The target is the nucleoid-associated protein Thi970DRAFT_02322 from Thiorhodovibrio.

Target sequence: MIEDLDKILTIAGRMQTEMPALKEKLAATDFTAEAGGGAVSATVNGKLGIVDLKIAEQIRNDPTTDYDLLETLIKAAISAAQAQAADAAAKAMKELTGGMDIAEG

Starting minibinder sequence: MSLKRAVLRRLRREAREAFRELRATPRGSFDYELRKLYLDVIRAMIRIVRASDDEDLYRELLRSFGRRARGIRRSLLQ

Predicted starting complex, target first:
Amino acid sequence: MIEDLDKILTIAGRMQTEMPALKEKLAATDFTAEAGGGAVSATVNGKLGIVDLKIAEQIRNDPTTDYDLLETLIKAAISAAQAQAADAAAKAMKELTGGMDIAEG
Amino acid sequence: MSLKRAVLRRLRREAREAFRELRATPRGSFDYELRKLYLDVIRAMIRIVRASDDEDLYRELLRSFGRRARGIRRSLLQ
């Protein structure tokens, strides 16, 4: 019980002292992914906001473009970029907590 | 009101506020993970306080967590 309190206070202390720098680092990072062999490129920020979306010129200029496929590629690119951001957030959390787990106490 | 009840009431209020803020945050973002961790910390403290009759523990928790909570919440809102 007291050991559990020491762990909790340690984590709270790391949140107070280390969290601001980790937030700044991730806020300065963008995550980019492609789908369809480069047909679609999506960039998201550390808050999972979409900051760029590009469709290749050959797709944009092709009147036979399959829009159902394009919609699928757009979703895939965004999802992949967001997965990269989520992975970076998970790694930053591991650095912050030192790998300590307080859930399910 | 007893010290135990006063501490629990404060912690439960913090948990409700933290949960409200968590719901408004995109899942998978670093902000979400930080708010989740903060809520987990508060919930763990509630469990410790409920399981204990040690008033010195309640005083230590109020002293230590109270100072940290204000700073953590300020940073979470940025």
């Amino acid at each position: 019980m007291i050991e559990d309190l020491d762990k909790i206070l340690t984590i709270a202390g790391r949140m107070q002292t280390e969290m601001p720098a980790l937030k700044e680092k991730l806020a300065a990072t963008d995550f980019t992914a492609e789908a369809g062999g480069g047909a679609v490129s999506a960039t998201v920020n550390g808050k999972l906001g979409i900051v760029d979306l590009k469709i290749a010129e050959q797709i944009r200029n092709d009147p036979t473009t399959d829009y159902d496929l394009l919609e699928t590629l757009i979703k895939a690119a965004i999802s992949a970029a967001q997965a990269q951001a989520a992975d970076a957030a998970a790694k930053a959390m591991k650095e912050l907590t030192g790998g300590m787990d307080i859930a399910e106490g | 009101m007893s010290l135990k009840r006063a501490v629990l009431r404060r912690l439960r209020r913090e948990a409700r506020e933290a949960f409200r803020e968590l719901r408004a945050t995109p899942r998978g973002s670093f902000d979400y993970e930080l708010r989740k961790l903060y809520l987990d910390v508060i919930r763990a403290m509630i469990r410790i306080v409920r399981a204990s009759d040690d008033e010195d523990l309640y005083r230590e928790l109020l002293r230590s967590f109270g100072r940290r909570a204000r700073g953590i919440r300020r940073s979470l809102l940025q």

All structures here are computed, and every effect on binding is an estimate that no experiment has tested.

Round 1 makes Asp40Thr + Arg68Lys + Ile72Val in the starting binder, and predicted affinity is lower. In helix 2, Thr40 keeps the aspartate's contact with target Ile102. In helix 3, Lys68 stays on target Ala12 but trades Gln16 for Gly13, while the shorter Val72 leaves Ala12 and meets Met19. Binder Leu57 and Leu61 both lose target Leu5, suggesting that helix 3 sits less snugly, though no single substitution can be blamed.

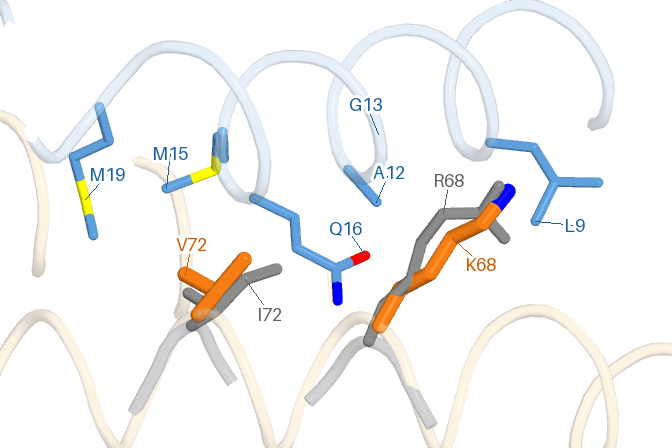
Ile72Val and Arg68Lys near target Ala12, Gly13, Met15, Gln16 and Met19, with old side chains gray, new ones orange and target residues blue. Each close-up shows one of several predicted models, with close polar atoms joined by dashes; a bond that most other predictions lack is treated as absent in the text.

Round 2 applies Ser29Ala + Asp40Asn + Ala44Leu + Leu61Phe, which comes out far behind in the prediction. The model cannot place the binder reliably, so only the old contacts are informative: Ser29 lies against target Lys47 and Leu48, Asp40 against Ile102, Ala44 against Ile8 and Leu61 against Leu5. The larger side chains at 44 and 61 may crowd the target's first helix.

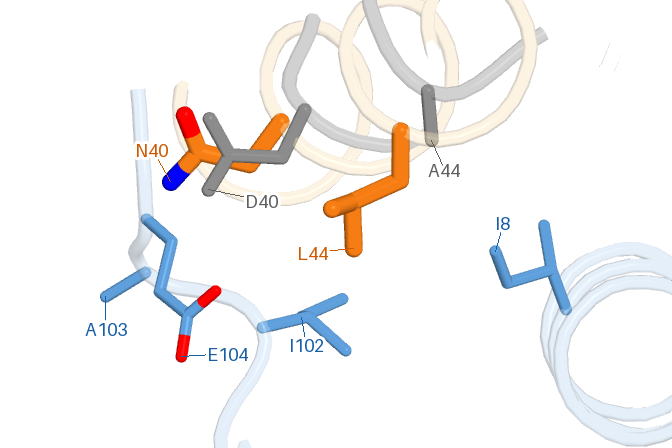
Asp40Asn and Ala44Leu with target Ile8, Ile102, Ala103 and Glu104.

With Phe30Thr alone, in round 3, the binder is predicted to bind more tightly. The phenylalanine, near the start of helix 2, touches target Leu22, Lys23, Leu26, Ala89, Ala92 and Met93. Threonine retains only Leu26 of these, but hydrogen bonds to the backbone of target Gly46 through both its side chain and its own backbone. A small polar residue that pairs with this loop seems to be worth more than the ring's broad packing. Phe30Thr enters the parent sequence, the best design so far and the basis for the next substitutions.

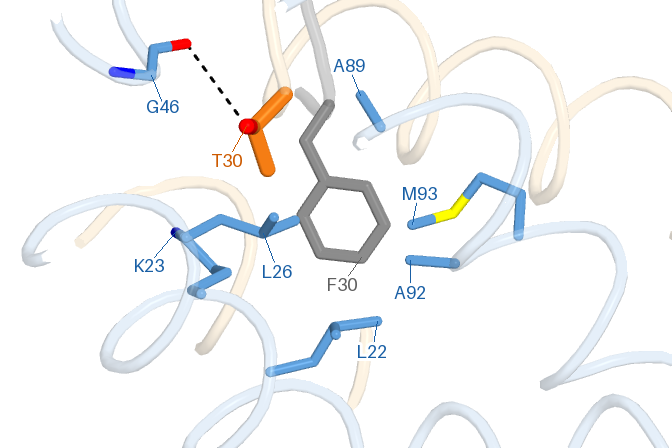
Phe30Thr among target Leu22, Lys23, Leu26, Gly46, Ala89, Ala92 and Met93.

Round 4 tests Asp40Ala, and predicted affinity is much lower. Alanine still touches target Ile102, and the only other change is that binder Glu60 is no longer near the like-charged target Asp6, which should if anything help. The contacts do not explain the loss, although the result suggests a role for the carboxylate beyond packing.

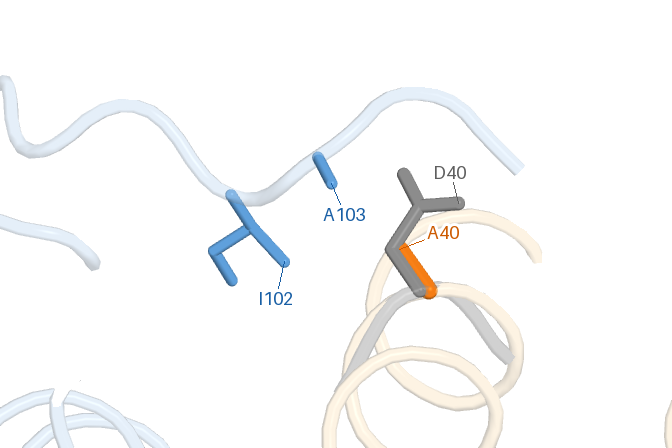
Asp40Ala beside target Ile102 and Ala103.

In round 5, Leu34Tyr + Val41Gln + Arg47Ala + Arg68Gln is predicted to bind far more weakly, and no dependable complex emerges. In the parent sequence, Leu34 fits among target Met19, Lys23 and Met93, and Val41 meets Ile102. Binder Arg47 hydrogen bonds to the backbone of target Ile102 and Glu104, and Arg68 to that of Leu9. Adding polar groups to a greasy face while removing the side chain that holds the target's tail could each contribute.

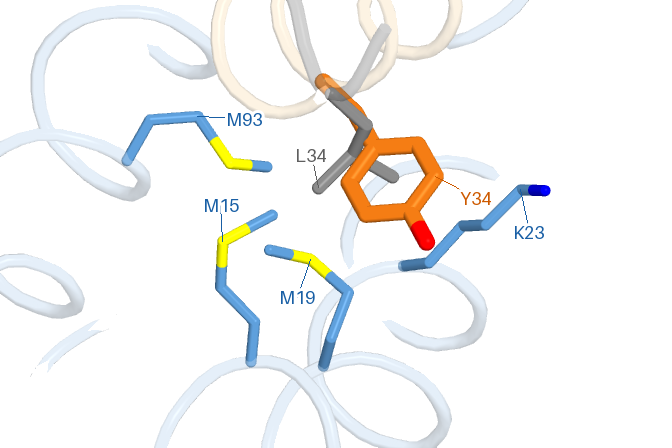
Leu34Tyr with target Met15, Met19, Lys23 and Met93.

Round 6 combines Leu34Gly + Met45Ile + Glu60Thr + Arg68Gln and comes out behind in the prediction. Gly34 only grazes the target methionines, and Gln68 has faint contacts where arginine bonded to the backbone of target Leu9. Ile45 keeps target Ile8, while Thr60 gives up both the contact with target Met1 and the unfavorable closeness to Asp6. Glycine is a plausible culprit, since it removes a hydrophobic side chain and tends to destabilize helices, but it is not tested alone.

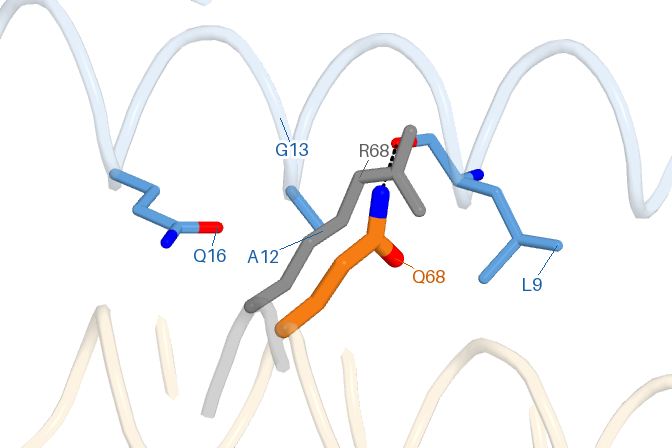
Arg68Gln near target Leu9, Ala12, Gly13 and Gln16.

Predicted affinity for Leu57Phe + Glu60Asp + Ser75Thr, in round 7, is far lower. The binder's position becomes too uncertain to read new contacts. Beforehand, Leu57 rests on target Ile2 and Leu5, Glu60 lies by Met1 and Asp6, and Ser75 touches Met19 and makes a backbone hydrogen bond to Lys23. The ring at 57 may be too bulky, and aspartate at 60 keeps the negative charge while favoring a helix less.

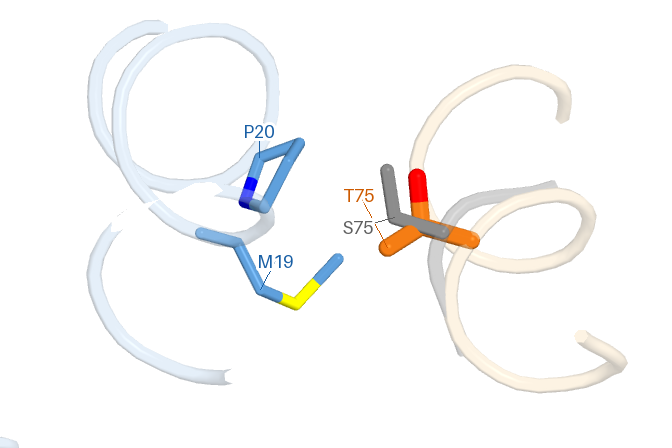
Ser75Thr beside target Met19 and Pro20.

Round 8 makes the single substitution Glu33Val, and the result is predicted to bind much more weakly. Glutamate, in helix 2, lies along target Ala89, Ala90 and Met93, and valine keeps all but Ala90. Binder Leu34 also loses target Met93 and Ile72 loses Met19, although Thr30 and Leu76 gain contacts. Valine branches right beside the backbone, which may suit this helical position poorly and disturb its neighbors.

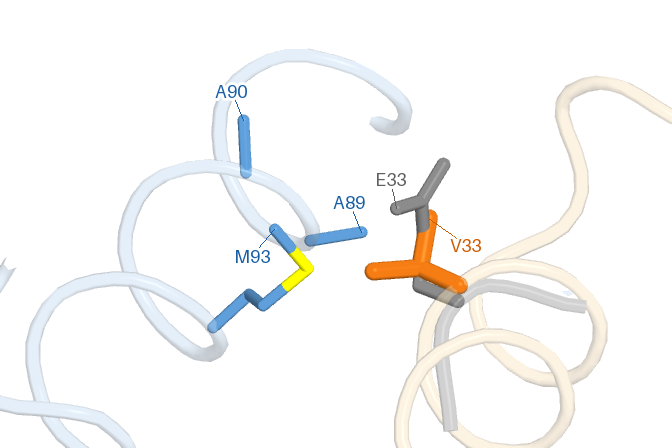
Glu33Val facing target Ala89, Ala90 and Met93.

Leu57Ala, in round 9, comes out well behind in the prediction. Leucine covers target Ile2 and Leu5, which alanine can scarcely reach. Farther along helix 3, binder Ser75 loses target Met19, and a new contact between binder Leu37 and target Ile102 does not compensate. The target's hydrophobic N-terminal end appears to need a partner of leucine's reach.

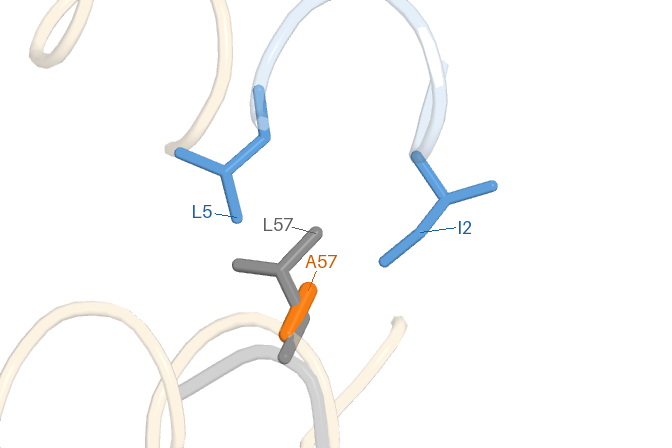
Leu57Ala next to target Ile2 and Leu5.

Round 10 introduces Tyr38Glu + Arg47Asp + Arg67Asn, and predicted affinity is sharply lower, with no trustworthy binding geometry. In the parent sequence, Tyr38 only brushes target Met15, as Arg67 does Gln16. Arg47 has the most evident role, donating hydrogen bonds to the backbone of target Ile102 and Glu104. Aspartate cannot replace these and would face an acidic tail, making it a likely but unproven cause.

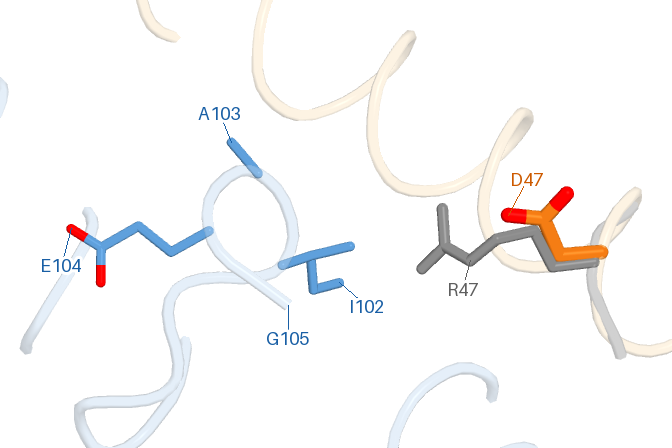
Arg47Asp with target Ile102, Ala103, Glu104 and Gly105.

Round 11 brings Arg68Gln + Ser75Thr + Gln78Ser, which comes out ahead in the prediction. Gln68 preserves the hydrogen bond to the backbone of target Leu9 and the packing on Ala12 and Gly13. Thr75 adds target Pro20 to Met19, plausibly through its extra methyl group, and both it and the terminal Ser78 keep their backbone bonds to target Lys23. Binder Thr30 also gains target Lys23, and Leu37 gains Ile102. The gain belongs to the set, and all three join the parent sequence. Arg68Gln and Ser75Thr were in losing combinations earlier, so a group's result need not apply to each member.

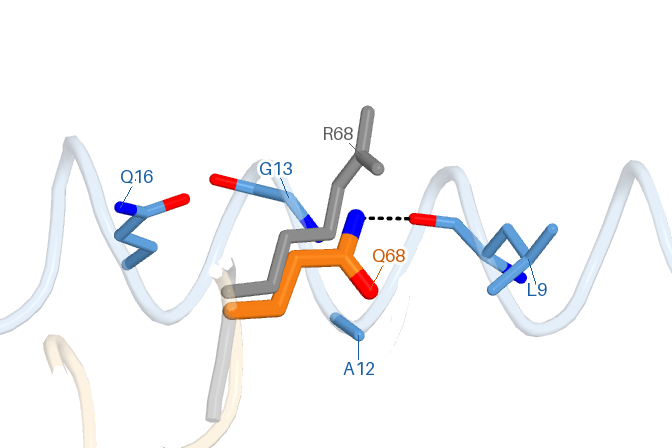
Arg68Gln alongside target Leu9, Ala12, Gly13 and Gln16.

In round 12, Glu33Ile + Leu34Ile + Arg43Glu + Leu57Met is predicted to bind more weakly. Ile33 trades target Ala90 for Met93, Ile34 and Met57 keep the leucines' partners, and position 43 has no lasting target contact either way. Elsewhere, binder Leu76 gains contacts, but Thr30 loses target Lys23, Leu37 loses Met93 and Thr75 loses Met19. Adjacent isoleucines, branched like valine, may shift helix 2, though the other substitutions could also matter.

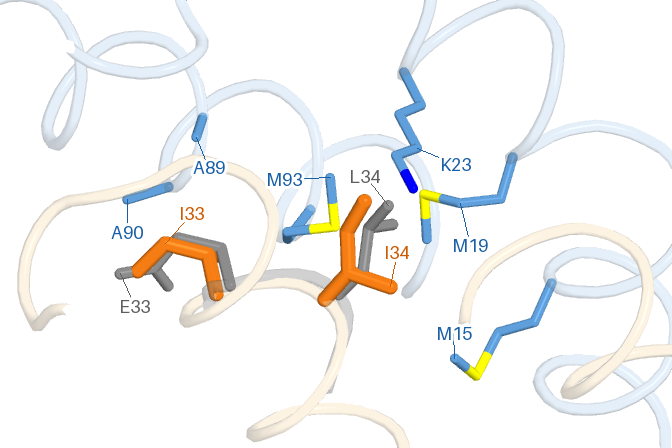
Leu34Ile and Glu33Ile with target Met15, Met19, Lys23, Ala89, Ala90 and Met93.

Round 13 tests Glu33Ala, and predicted affinity is higher. Where glutamate touches target Ala89 and Ala90, alanine touches Ala89 and Met93, and binder Thr30 lets go of target Lys23. Valine and isoleucine reached the same residues as alanine, so the list of partners does not explain the difference. Probably a small, helix-favoring side chain fits this close approach between helices, removing a charge without adding a branch. Ala33 is carried forward.

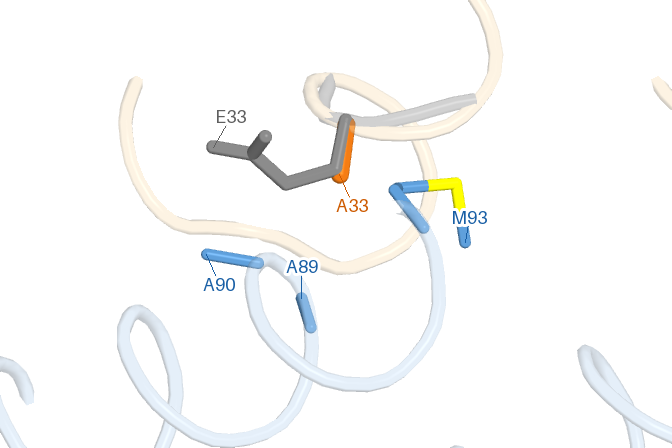
Glu33Ala opposite target Ala89, Ala90 and Met93.

Ser64Thr, in round 14, leaves predicted affinity about the same. Both side chains sit against target Leu9 from the middle of helix 3, and the added methyl finds no new partner. The parent sequence keeps serine.

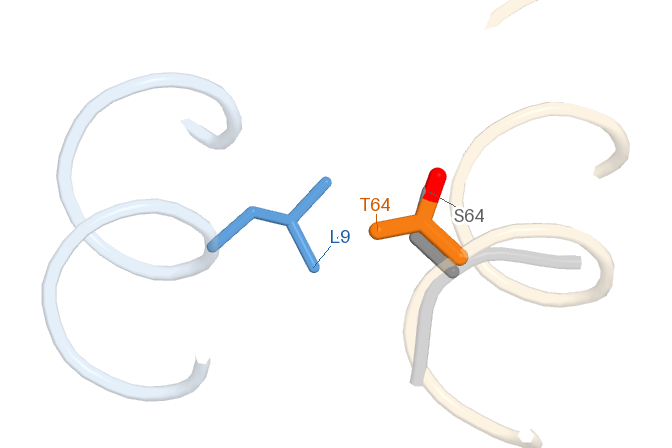
Ser64Thr against target Leu9.

Round 15 combines Gly28Ser + Met45Ile + Leu61Val + Ser64Thr, and this design is predicted to bind more tightly. In the loop before helix 2, Gly28 only skims target Leu48, Ala85 and Ala86, whereas serine rests on Gln82. Ile45, Val61 and Thr64 retain target Ile8, Leu5 and Leu9, respectively. Binder Pro26 gains target Leu48 and Thr30 gains packing on Gly46 and Ala85, while Ser29 loses Lys47, Ala33 loses Met93 and Leu37 loses Leu96. A better-seated loop may account for the gain, but Gly28Ser is not isolated. All four pass into the parent sequence.

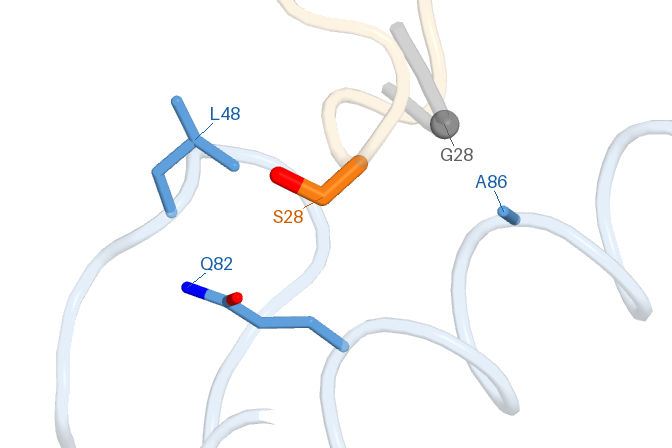
Gly28Ser near target Leu48, Gln82 and Ala86.

With Ile48Val in round 16, the prediction is essentially unchanged. Isoleucine, late in helix 2, touches target Glu3, Asp4 and Leu5, and valine reaches only Glu3. The lost contacts apparently contribute little at this edge of the interface, and isoleucine stays.

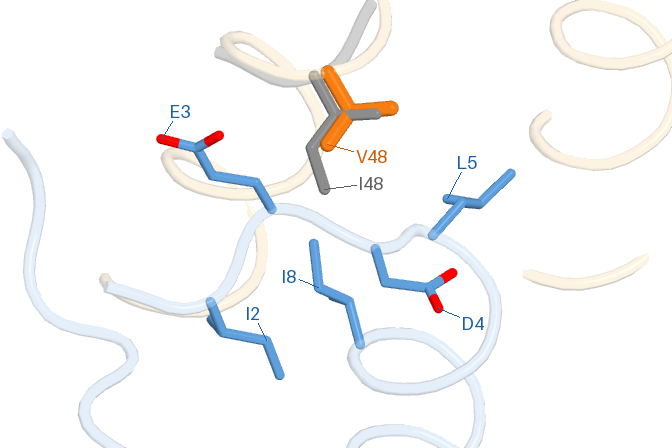
Ile48Val by target Ile2, Glu3, Asp4, Leu5 and Ile8.

Round 17 applies Leu37Phe + Asp40Tyr + Phe65Leu and comes out far behind in the prediction, without a credible bound arrangement. In the parent sequence, Leu37 nestles among target Met15, Met93 and Thr97, Asp40 meets Ile102 and Ala103, and Phe65 covers Leu9 and Ala12. New rings may overfill the helix 2 face while the smaller leucine leaves a gap on helix 3. The set also removes Asp40, whose replacement was already costly alone.

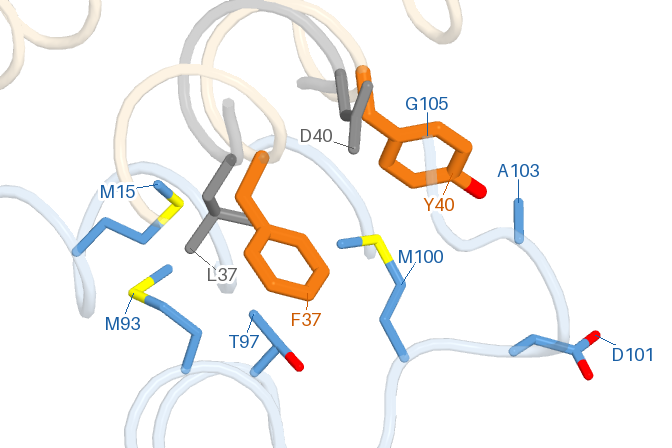
Leu37Phe and Asp40Tyr with target Met15, Met93, Thr97, Met100, Asp101, Ala103 and Gly105.

The best design is the one from round 15, carrying Gly28Ser + Phe30Thr + Glu33Ala + Met45Ile + Leu61Val + Ser64Thr + Arg68Gln + Ser75Thr + Gln78Ser. It is predicted to bind far more tightly than the starting binder, and its interface is modeled with confidence.

Final sequence: MSLKRAVLRRLRREAREAFRELRATPRSSTDYALRKLYLDVIRAIIRIVRASDDEDLYREVLRTFGRQARGIRRTLLS

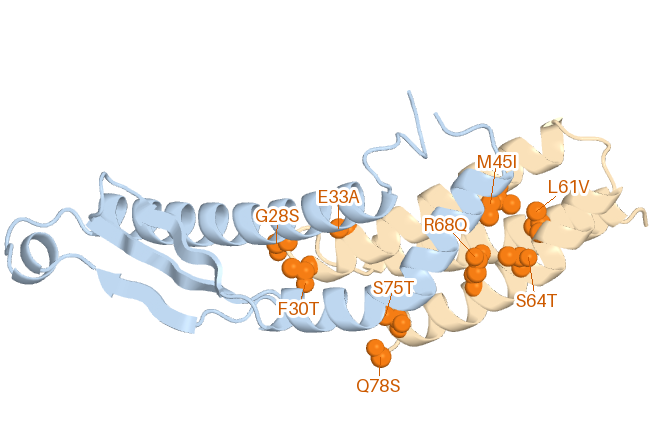
The final complex, with the target pale blue, the binder pale orange and side chains that differ from the start shown as orange spheres.

The predictions favor a binder that lays two helices across the target's hydrophobic surface and secures the edges with polar bonds. Binder Leu34 and Leu37 cover target Met15, Met19 and Met93, with Ile72, Thr75 and Leu76 extending that patch. Val41, Ala44 and Ile45 meet target Ile8, while Leu57, Val61, Thr64 and Phe65 follow Leu5, Leu9 and Ala12. At the edges, binder Asp31 forms salt bridges with target Lys23 and Lys47, and Arg47 and Gln68 bond to the backbone of target Ile102 and Leu9, respectively.

The clearest preferences come from single substitutions in the binder: threonine at 30 to bond with target Gly46, alanine at 33 against target Ala89, aspartate at 40 beside target Ile102, and leucine at 57 on target Leu5. Positions 48 and 64 tolerate small, conservative changes. The predictions argue against valine at 33 and alanine at 40 or 57. On the weaker evidence of combined substitutions, they also disfavor replacing Leu34 or Arg47, and adding bulk at 37, 44, 57 or 61.